# Replacements in an antibody Fv against holo-[acyl-carrier-protein] synthase

Target, holo-[acyl-carrier-protein] synthase from Bacilli: MIIGTGIDIVELSRIEKLMLKNERFEKKILTKTEYSKFLTLGNKRKVEYLAGRFSAKEAFVKAVGTGIGKSYSWHDIEILNDSSGKPYIKKKVNEQIHLSISHSQFYVVSQVIIERLSS

Starting Fv, numbered sequentially along each chain: VH: EVQLVESGGGVVQPGGSLRLSCVASGFTSGISMYNWVRQAPGKGLEWVAFVITGTDIKYYAESVRGRFTISRDDSKNTVFLQMDSLRPEDTAIYYCAKETFEVEPNKPVLKVEHWGQGTLVTVSS VL: QSALTQPASVSGSPGQSITISCTGTTSDVGRIENVSWYQQHPGKAPKAIIFDVSRRPSGISNRFSGSKFGNTASLTISGLQAEDEADYYCAAETKTSPRLFGGGTKVTVL

Predicted starting complex, target first:
Amino acid sequence: MIIGTGIDIVELSRIEKLMLKNERFEKKILTKTEYSKFLTLGNKRKVEYLAGRFSAKEAFVKAVGTGIGKSYSWHDIEILNDSSGKPYIKKKVNEQIHLSISHSQFYVVSQVIIERLSS
Amino acid sequence: EVQLVESGGGVVQPGGSLRLSCVASGFTSGISMYNWVRQAPGKGLEWVAFVITGTDIKYYAESVRGRFTISRDDSKNTVFLQMDSLRPEDTAIYYCAKETFEVEPNKPVLKVEHWGQGTLVTVSS
Amino acid sequence: QSALTQPASVSGSPGQSITISCTGTTSDVGRIENVSWYQQHPGKAPKAIIFDVSRRPSGISNRFSGSKFGNTASLTISGLQAEDEADYYCAAETKTSPRLFGGGTKVTVL
Repeated sequence: MIIGTGIDIVELSRIEKLMLKNERFEKKILTKTEYSKFLTLGNKRKVEYLAGRFSAKEAFVKAVGTGIGKSYSWHDIEILNDSSGKPYIKKKVNEQIHLSISHSQFYVVSQVIIERLSS
Repeated sequence: EVQLVESGGGVVQPGGSLRLSCVASGFTSGISMYNWVRQAPGKGLEWVAFVITGTDIKYYAESVRGRFTISRDDSKNTVFLQMDSLRPEDTAIYYCAKETFEVEPNKPVLKVEHWGQGTLVTVSS
Repeated sequence: QSALTQPASVSGSPGQSITISCTGTTSDVGRIENVSWYQQHPGKAPKAIIFDVSRRPSGISNRFSGSKFGNTASLTISGLQAEDEADYYCAAETKTSPRLFGGGTKVTVL
């Protein structure tokens, strides 16, 4: 049973401007694990990665029905990759969390579904 | 089921203006991308602009930048195209197209796309 | 004139397979991404038949398949039928445009 859904879109240009304007922006959004990965990426991929994590965390908060900063901070939500490279949200609730991140050269779309399995 | 109806087309002199509307009916949830796509008589498709619902994200084709403005009223499921400084080469059928991303557990992301029947704009003296 | 090049026409006999190409020059359009294909019958609105290079929307026959190699996308129609006679357009994301249509290909079923 699906009990929550959230979707978010963010422009890559907005993320790039925020990175240039505020050197703390990346560390505000990314956990230590995510930031370590971020540092290994080339400049274009850095913007895509940060945009993906930003939008995924926003989509998750929408799926759980609360705003960022009251129930979950940026560092409370961690997106990791499985052995095949697929991104997933490190479990924070008892329910199943499904994440999709779709990339374009202009924006990133992230969607989160929270599902309660039967039985 | 989603249905899209365009309106506001007509005949206008060069340099004139028109405002097109695209009204969506049916269930719409989440974020959608509304596109305007035009087709001159006997010609191919040309993307004009899109807007993303729930955001201020808008993109324009270079051929219309500065002359056309896309806007939306999410409460009415309506997207607009304000066309100013019209030229004879803007003569076309203007289609509204809606893209929605659907995600189901353990399935690839599905893109659902709907098109209206179009509205004719003729720019002629 | 579109910077995504398609052949003007392609023909085939019923039951055969045909392939339509869609090519962008890297200097003009950069890498093409998120390729879609559209079918348009005369007097009708376009219909999406392929998205994300190779995926089919619900209700689209598996006779339609898409692929991409380098900066060339391809649409293949297998088991060609009379109803497949239509115009076909590719569309892609380019370095400067979130959506650019190819010039179109008229498919004729002999």

All structures and binding effects described here were computed, not measured.

Mutant 1. VH F50G/N106Q replaced Phe50 in CDR-H2, which lay against target Tyr107, and Asn106 in CDR-H3, which grazed target His98. The mutant scored below the starting design, the initial template. It could not be placed reliably on the target. Losing the aromatic contact may have been the cause, although the replacements were not tested separately.

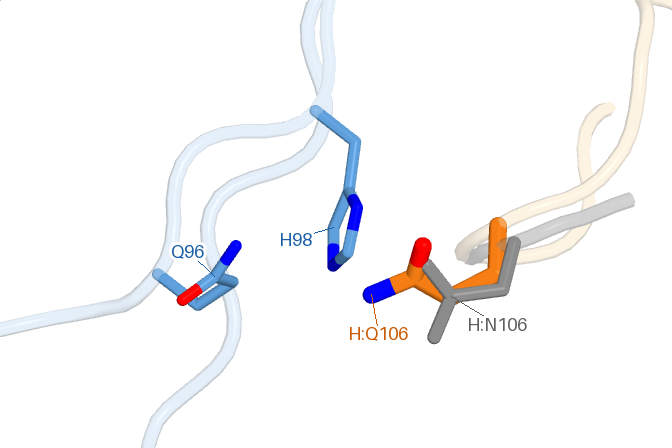
VH N106Q beside target Gln96 and His98, with the old side chain gray, the new one orange and target residues blue. These views use one predicted model apiece and draw its polar contacts as dashes; the description keeps to bonds found in a majority of the models.

Mutant 2. VH F101A removed a CDR-H3 ring that only brushed target Gln111. This was predicted to diminish binding. No dependable pose emerged, and so light a contact did not readily explain the loss; the ring may have supported the loop's shape.

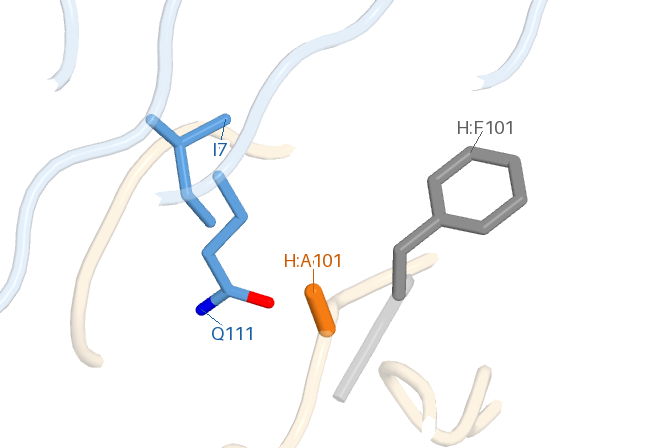
VH F101A with target Ile7 and Gln111.

Mutant 3. VH Y59V/N106S changed Tyr59 in CDR-H2, which hydrogen-bonded to target Glu11 and packed against target Phe106, along with Asn106 near target His98. The pair was predicted to bind far worse. Its contacts were uncertain, but valine offers neither a hydroxyl nor a ring, making Y59V the likelier cause.

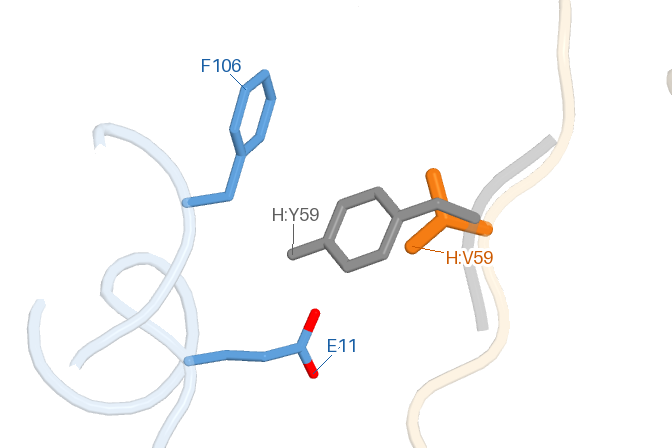
VH Y59V, overlaid on the template's pose, with target Glu11 and Phe106.

Mutant 4. VH F101T put a small polar residue in place of the ring bordering target Gln111. It underperformed heavily in silico. As with alanine, the binding mode was unresolved, again suggesting a need for the ring. Threonine's branching near the backbone may also have suited the loop poorly.

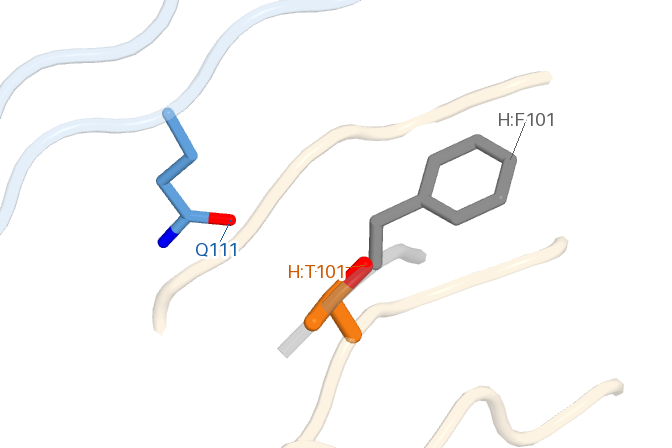
VH F101T, overlaid on the template's pose, with target Gln111.

Mutant 5. VL E93K/T96I altered CDR-L3. Glu93 lay against target Ser104 and hydrogen-bonded to it and to the backbone of target Gln105, while Thr96 skimmed target Phe106. By the model, the mutant was much less likely to bind. No reliable complex was obtained. Lysine reverses the charge and cannot accept hydrogen bonds as glutamate does, which probably mattered, though T96I may have contributed.

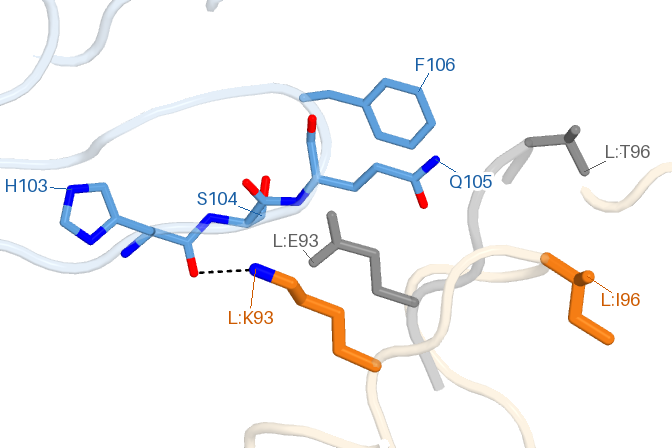
VL E93K/T96I with target His103, Ser104, Gln105 and Phe106.

Mutant 6. VH P105D replaced a CDR-H3 proline resting on target His98, Ile113 and Glu115. It was predicted to boost binding and became the template. The aspartate made no lasting target contact, and VH Val103 left target Ile113. However, VH Phe101 now packed against target Ile9 and Tyr107, and VH Tyr59 against target Glu11. Releasing proline's backbone constraint may have let the loop seat its aromatic ring on the target's strands.

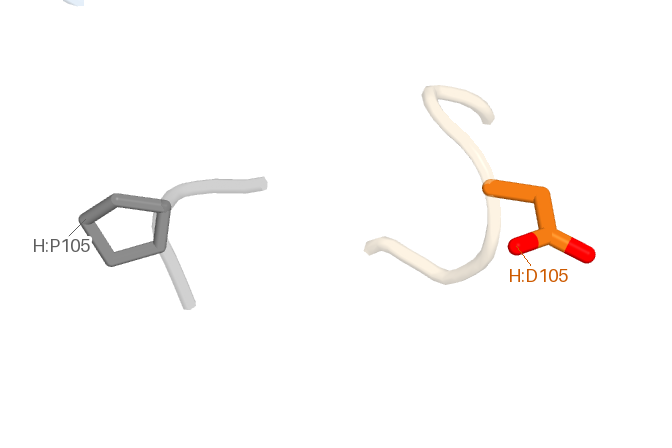
VH P105D, with the previous binder overlaid on the new pose and no target residue near enough to draw.

Mutant 7. VH I31L/VL N34H changed Ile31 in CDR-H1, which touched target Ile7 and Ile9, and Asn34 in CDR-L1, which just reached target Ser104. The mutant scored above the template, and both replacements were carried forward. Leucine kept the same hydrophobic partners, while histidine formed a hydrogen bond to the backbone of target His103. That bond was a plausible source of the gain, but this mutant alone could not establish it.

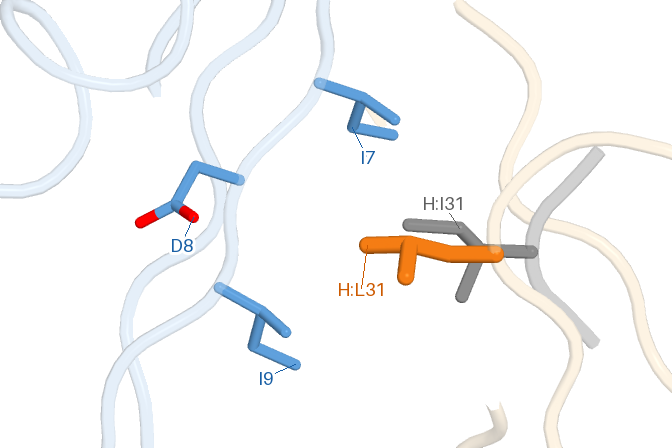
VH I31L with target Ile7, Asp8 and Ile9.

Mutant 8. VH P108I replaced a CDR-H3 proline that contacted target Ser100, Ile101, Ser102 and Val109 and made a backbone hydrogen bond to Ser102. It outperformed the template in silico and took its place. Isoleucine kept that bond and traded target Ile101 for Ser110 and Gln111, while VH Phe101 lost a contact with target Ile7. The larger aliphatic side chain probably covered the neighboring strands more fully.

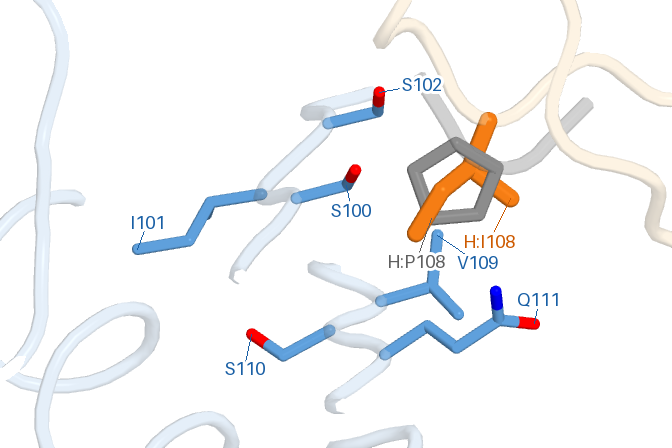
VH P108I with target Ser100 to Ser102 and Val109 to Gln111.

Mutant 9. VH F101W/VL P98A enlarged the ring lying on target Ile9, Tyr107 and Val109, and replaced the CDR-L3 proline against target Phe106. Predicted binding was far worse. Both new residues kept those partners, but the Fv shifted and VH Ile108 lost its packing against target Ser102. Tryptophan may have been too bulky, or alanine may have loosened CDR-L3.

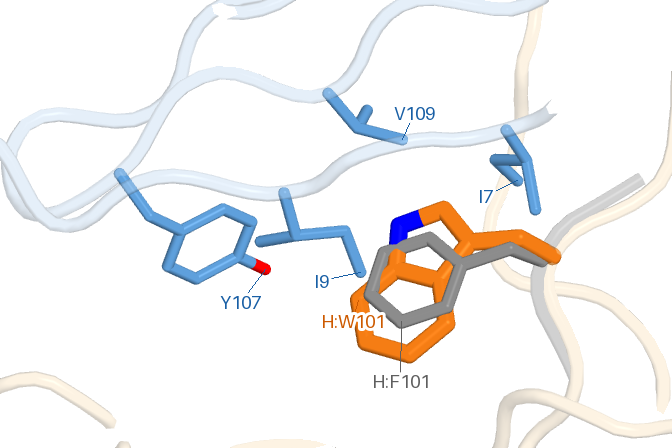
VH F101W with target Ile7, Ile9, Tyr107 and Val109.

Mutant 10. VL E33D shortened a CDR-L1 side chain that leaned on target Gln105. It scored about level with the template, which was retained. Aspartate hydrogen-bonded to the same glutamine in place of packing against it, apparently an even exchange.

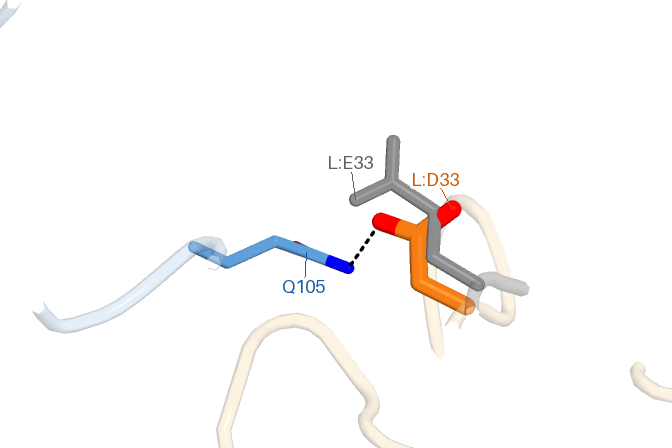
VL E33D with target Gln105.

Mutant 11. VL R31N replaced a CDR-L1 arginine whose backbone hydrogen-bonded to target Gln105. Predicted binding was essentially unchanged, and the replacement was not adopted. Asparagine preserved the bond, presumably because a main-chain interaction depends little on the side chain.

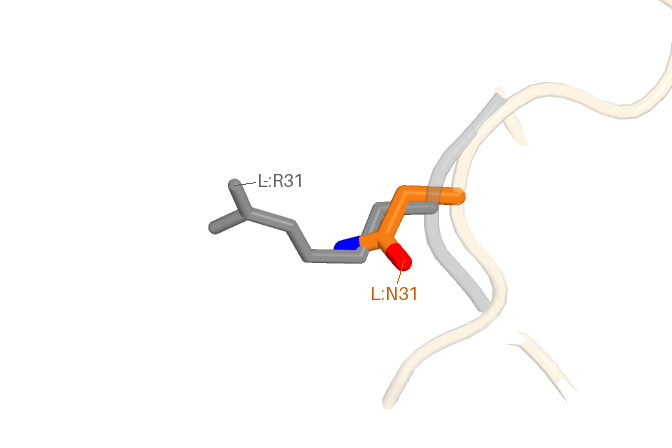
VL R31N, with no target residue near enough to draw.

Mutant 12. VH I108V/VL P98M shortened the isoleucine spanning target Ser100, Ser102 and Val109 to Gln111, and replaced the proline on target Phe106. The mutant scored far below the template. Valine kept the backbone bond but packed only against target Ser100 and Val109, and VH Val103 also reached that serine. Methionine touched target Phe106 and Tyr107, while VH Met33 lost contact with the latter. Thinner coverage of the strands, loss of proline's rigidity, or both could have been responsible.

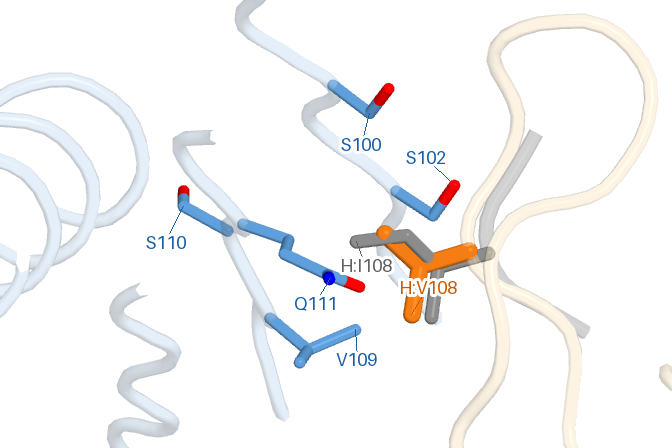
VH I108V with target Ser100, Ser102 and Val109 to Gln111.

Mutant 13. VH L31I restored the original residue where leucine met target Ile7 and Ile9. By the model, it was about as likely to bind as the template, so leucine stayed. The contacts were the same, suggesting that either isomer suited this patch and that the gain in mutant 7 came mainly from VL N34H.

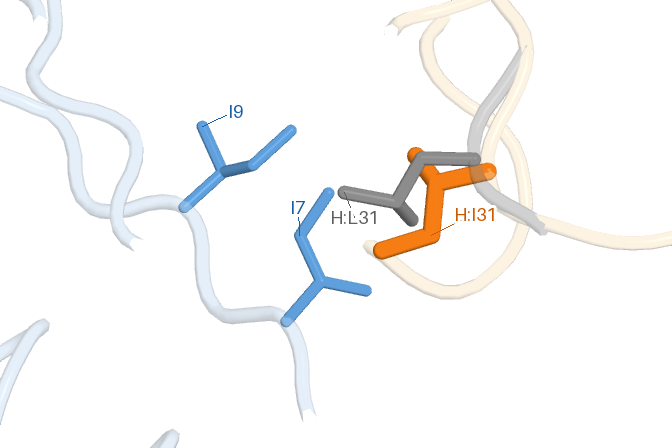
VH L31I with target Ile7 and Ile9.

Mutant 14. VH T53S removed a methyl group from a CDR-H2 residue with no persistent target contact. It performed much like the template in silico and was not kept. Serine also stayed clear of the target, so the methyl probably contributed little.

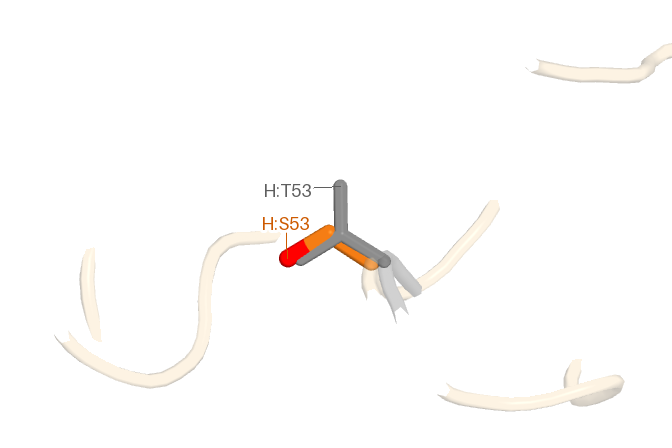
VH T53S, with no target residue near enough to draw.

Mutant 15. VH L110Y/VL T96V changed Leu110 in CDR-H3 and Thr96 in CDR-L3, which lightly touched target Tyr107 and Phe106, respectively. The pair was predicted to diminish binding sharply. The new tyrosine packed against target Tyr107, but VH Phe101 lost that contact. Valine made no stable contact, and VL Glu93 lost a hydrogen bond to target Gln105. Tyrosine may have crowded out VH Phe101, or losing threonine's hydroxyl may have unsettled CDR-L3.

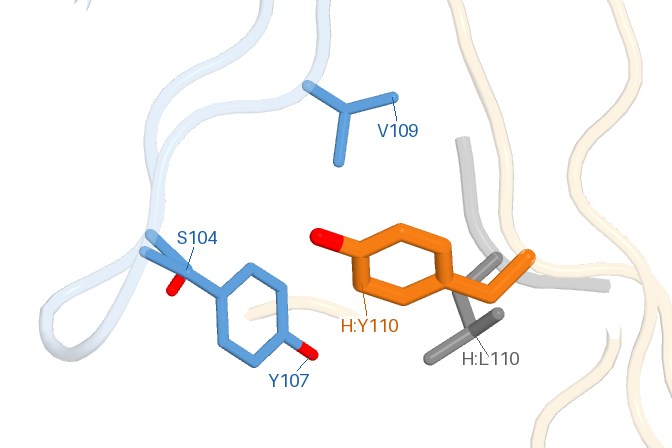
VH L110Y with target Ser104, Tyr107 and Val109.

The best design overall was mutant 8, carrying VH I31L/P105D/P108I and VL N34H. It was predicted to bind far better than the starting Fv, with a confidently modelled interface.

Final design: VH: EVQLVESGGGVVQPGGSLRLSCVASGFTSGLSMYNWVRQAPGKGLEWVAFVITGTDIKYYAESVRGRFTISRDDSKNTVFLQMDSLRPEDTAIYYCAKETFEVEDNKIVLKVEHWGQGTLVTVSS VL: QSALTQPASVSGSPGQSITISCTGTTSDVGRIEHVSWYQQHPGKAPKAIIFDVSRRPSGISNRFSGSKFGNTASLTISGLQAEDEADYYCAAETKTSPRLFGGGTKVTVL

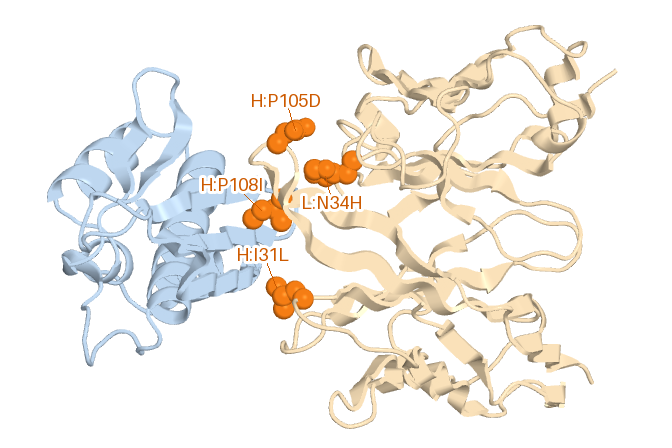
The final complex, with the target pale blue, the binder pale orange and side chains that differ from the start as orange spheres.

Against this target, the predictions favored closely fitted hydrophobic side chains over the strands: isoleucine at VH 108 across target Ser100, Ser102 and Val109 to Gln111, phenylalanine at VH 101 on target Ile9, Tyr107 and Val109, and leucine or isoleucine at VH 31 on target Ile7 and Ile9. They also favored keeping the hydrogen bonds from VH Tyr59 to target Glu11 and from VL Glu93 to target Ser104 and Gln105. Aspartate was preferred to proline at VH 105. Histidine appeared useful at VL 34, although its hydrogen bond was not among the final contacts. VL 31, VL 33 and VH 53 tolerated the polar replacements tried.

The predictions argued against small residues at VH 101. With less certainty, because these replacements came in pairs, they also disfavored shrinking VH 50, 59 or 108, enlarging VH 101 or 110, reversing the charge at VL 93, and replacing VL Pro98 beside target Phe106.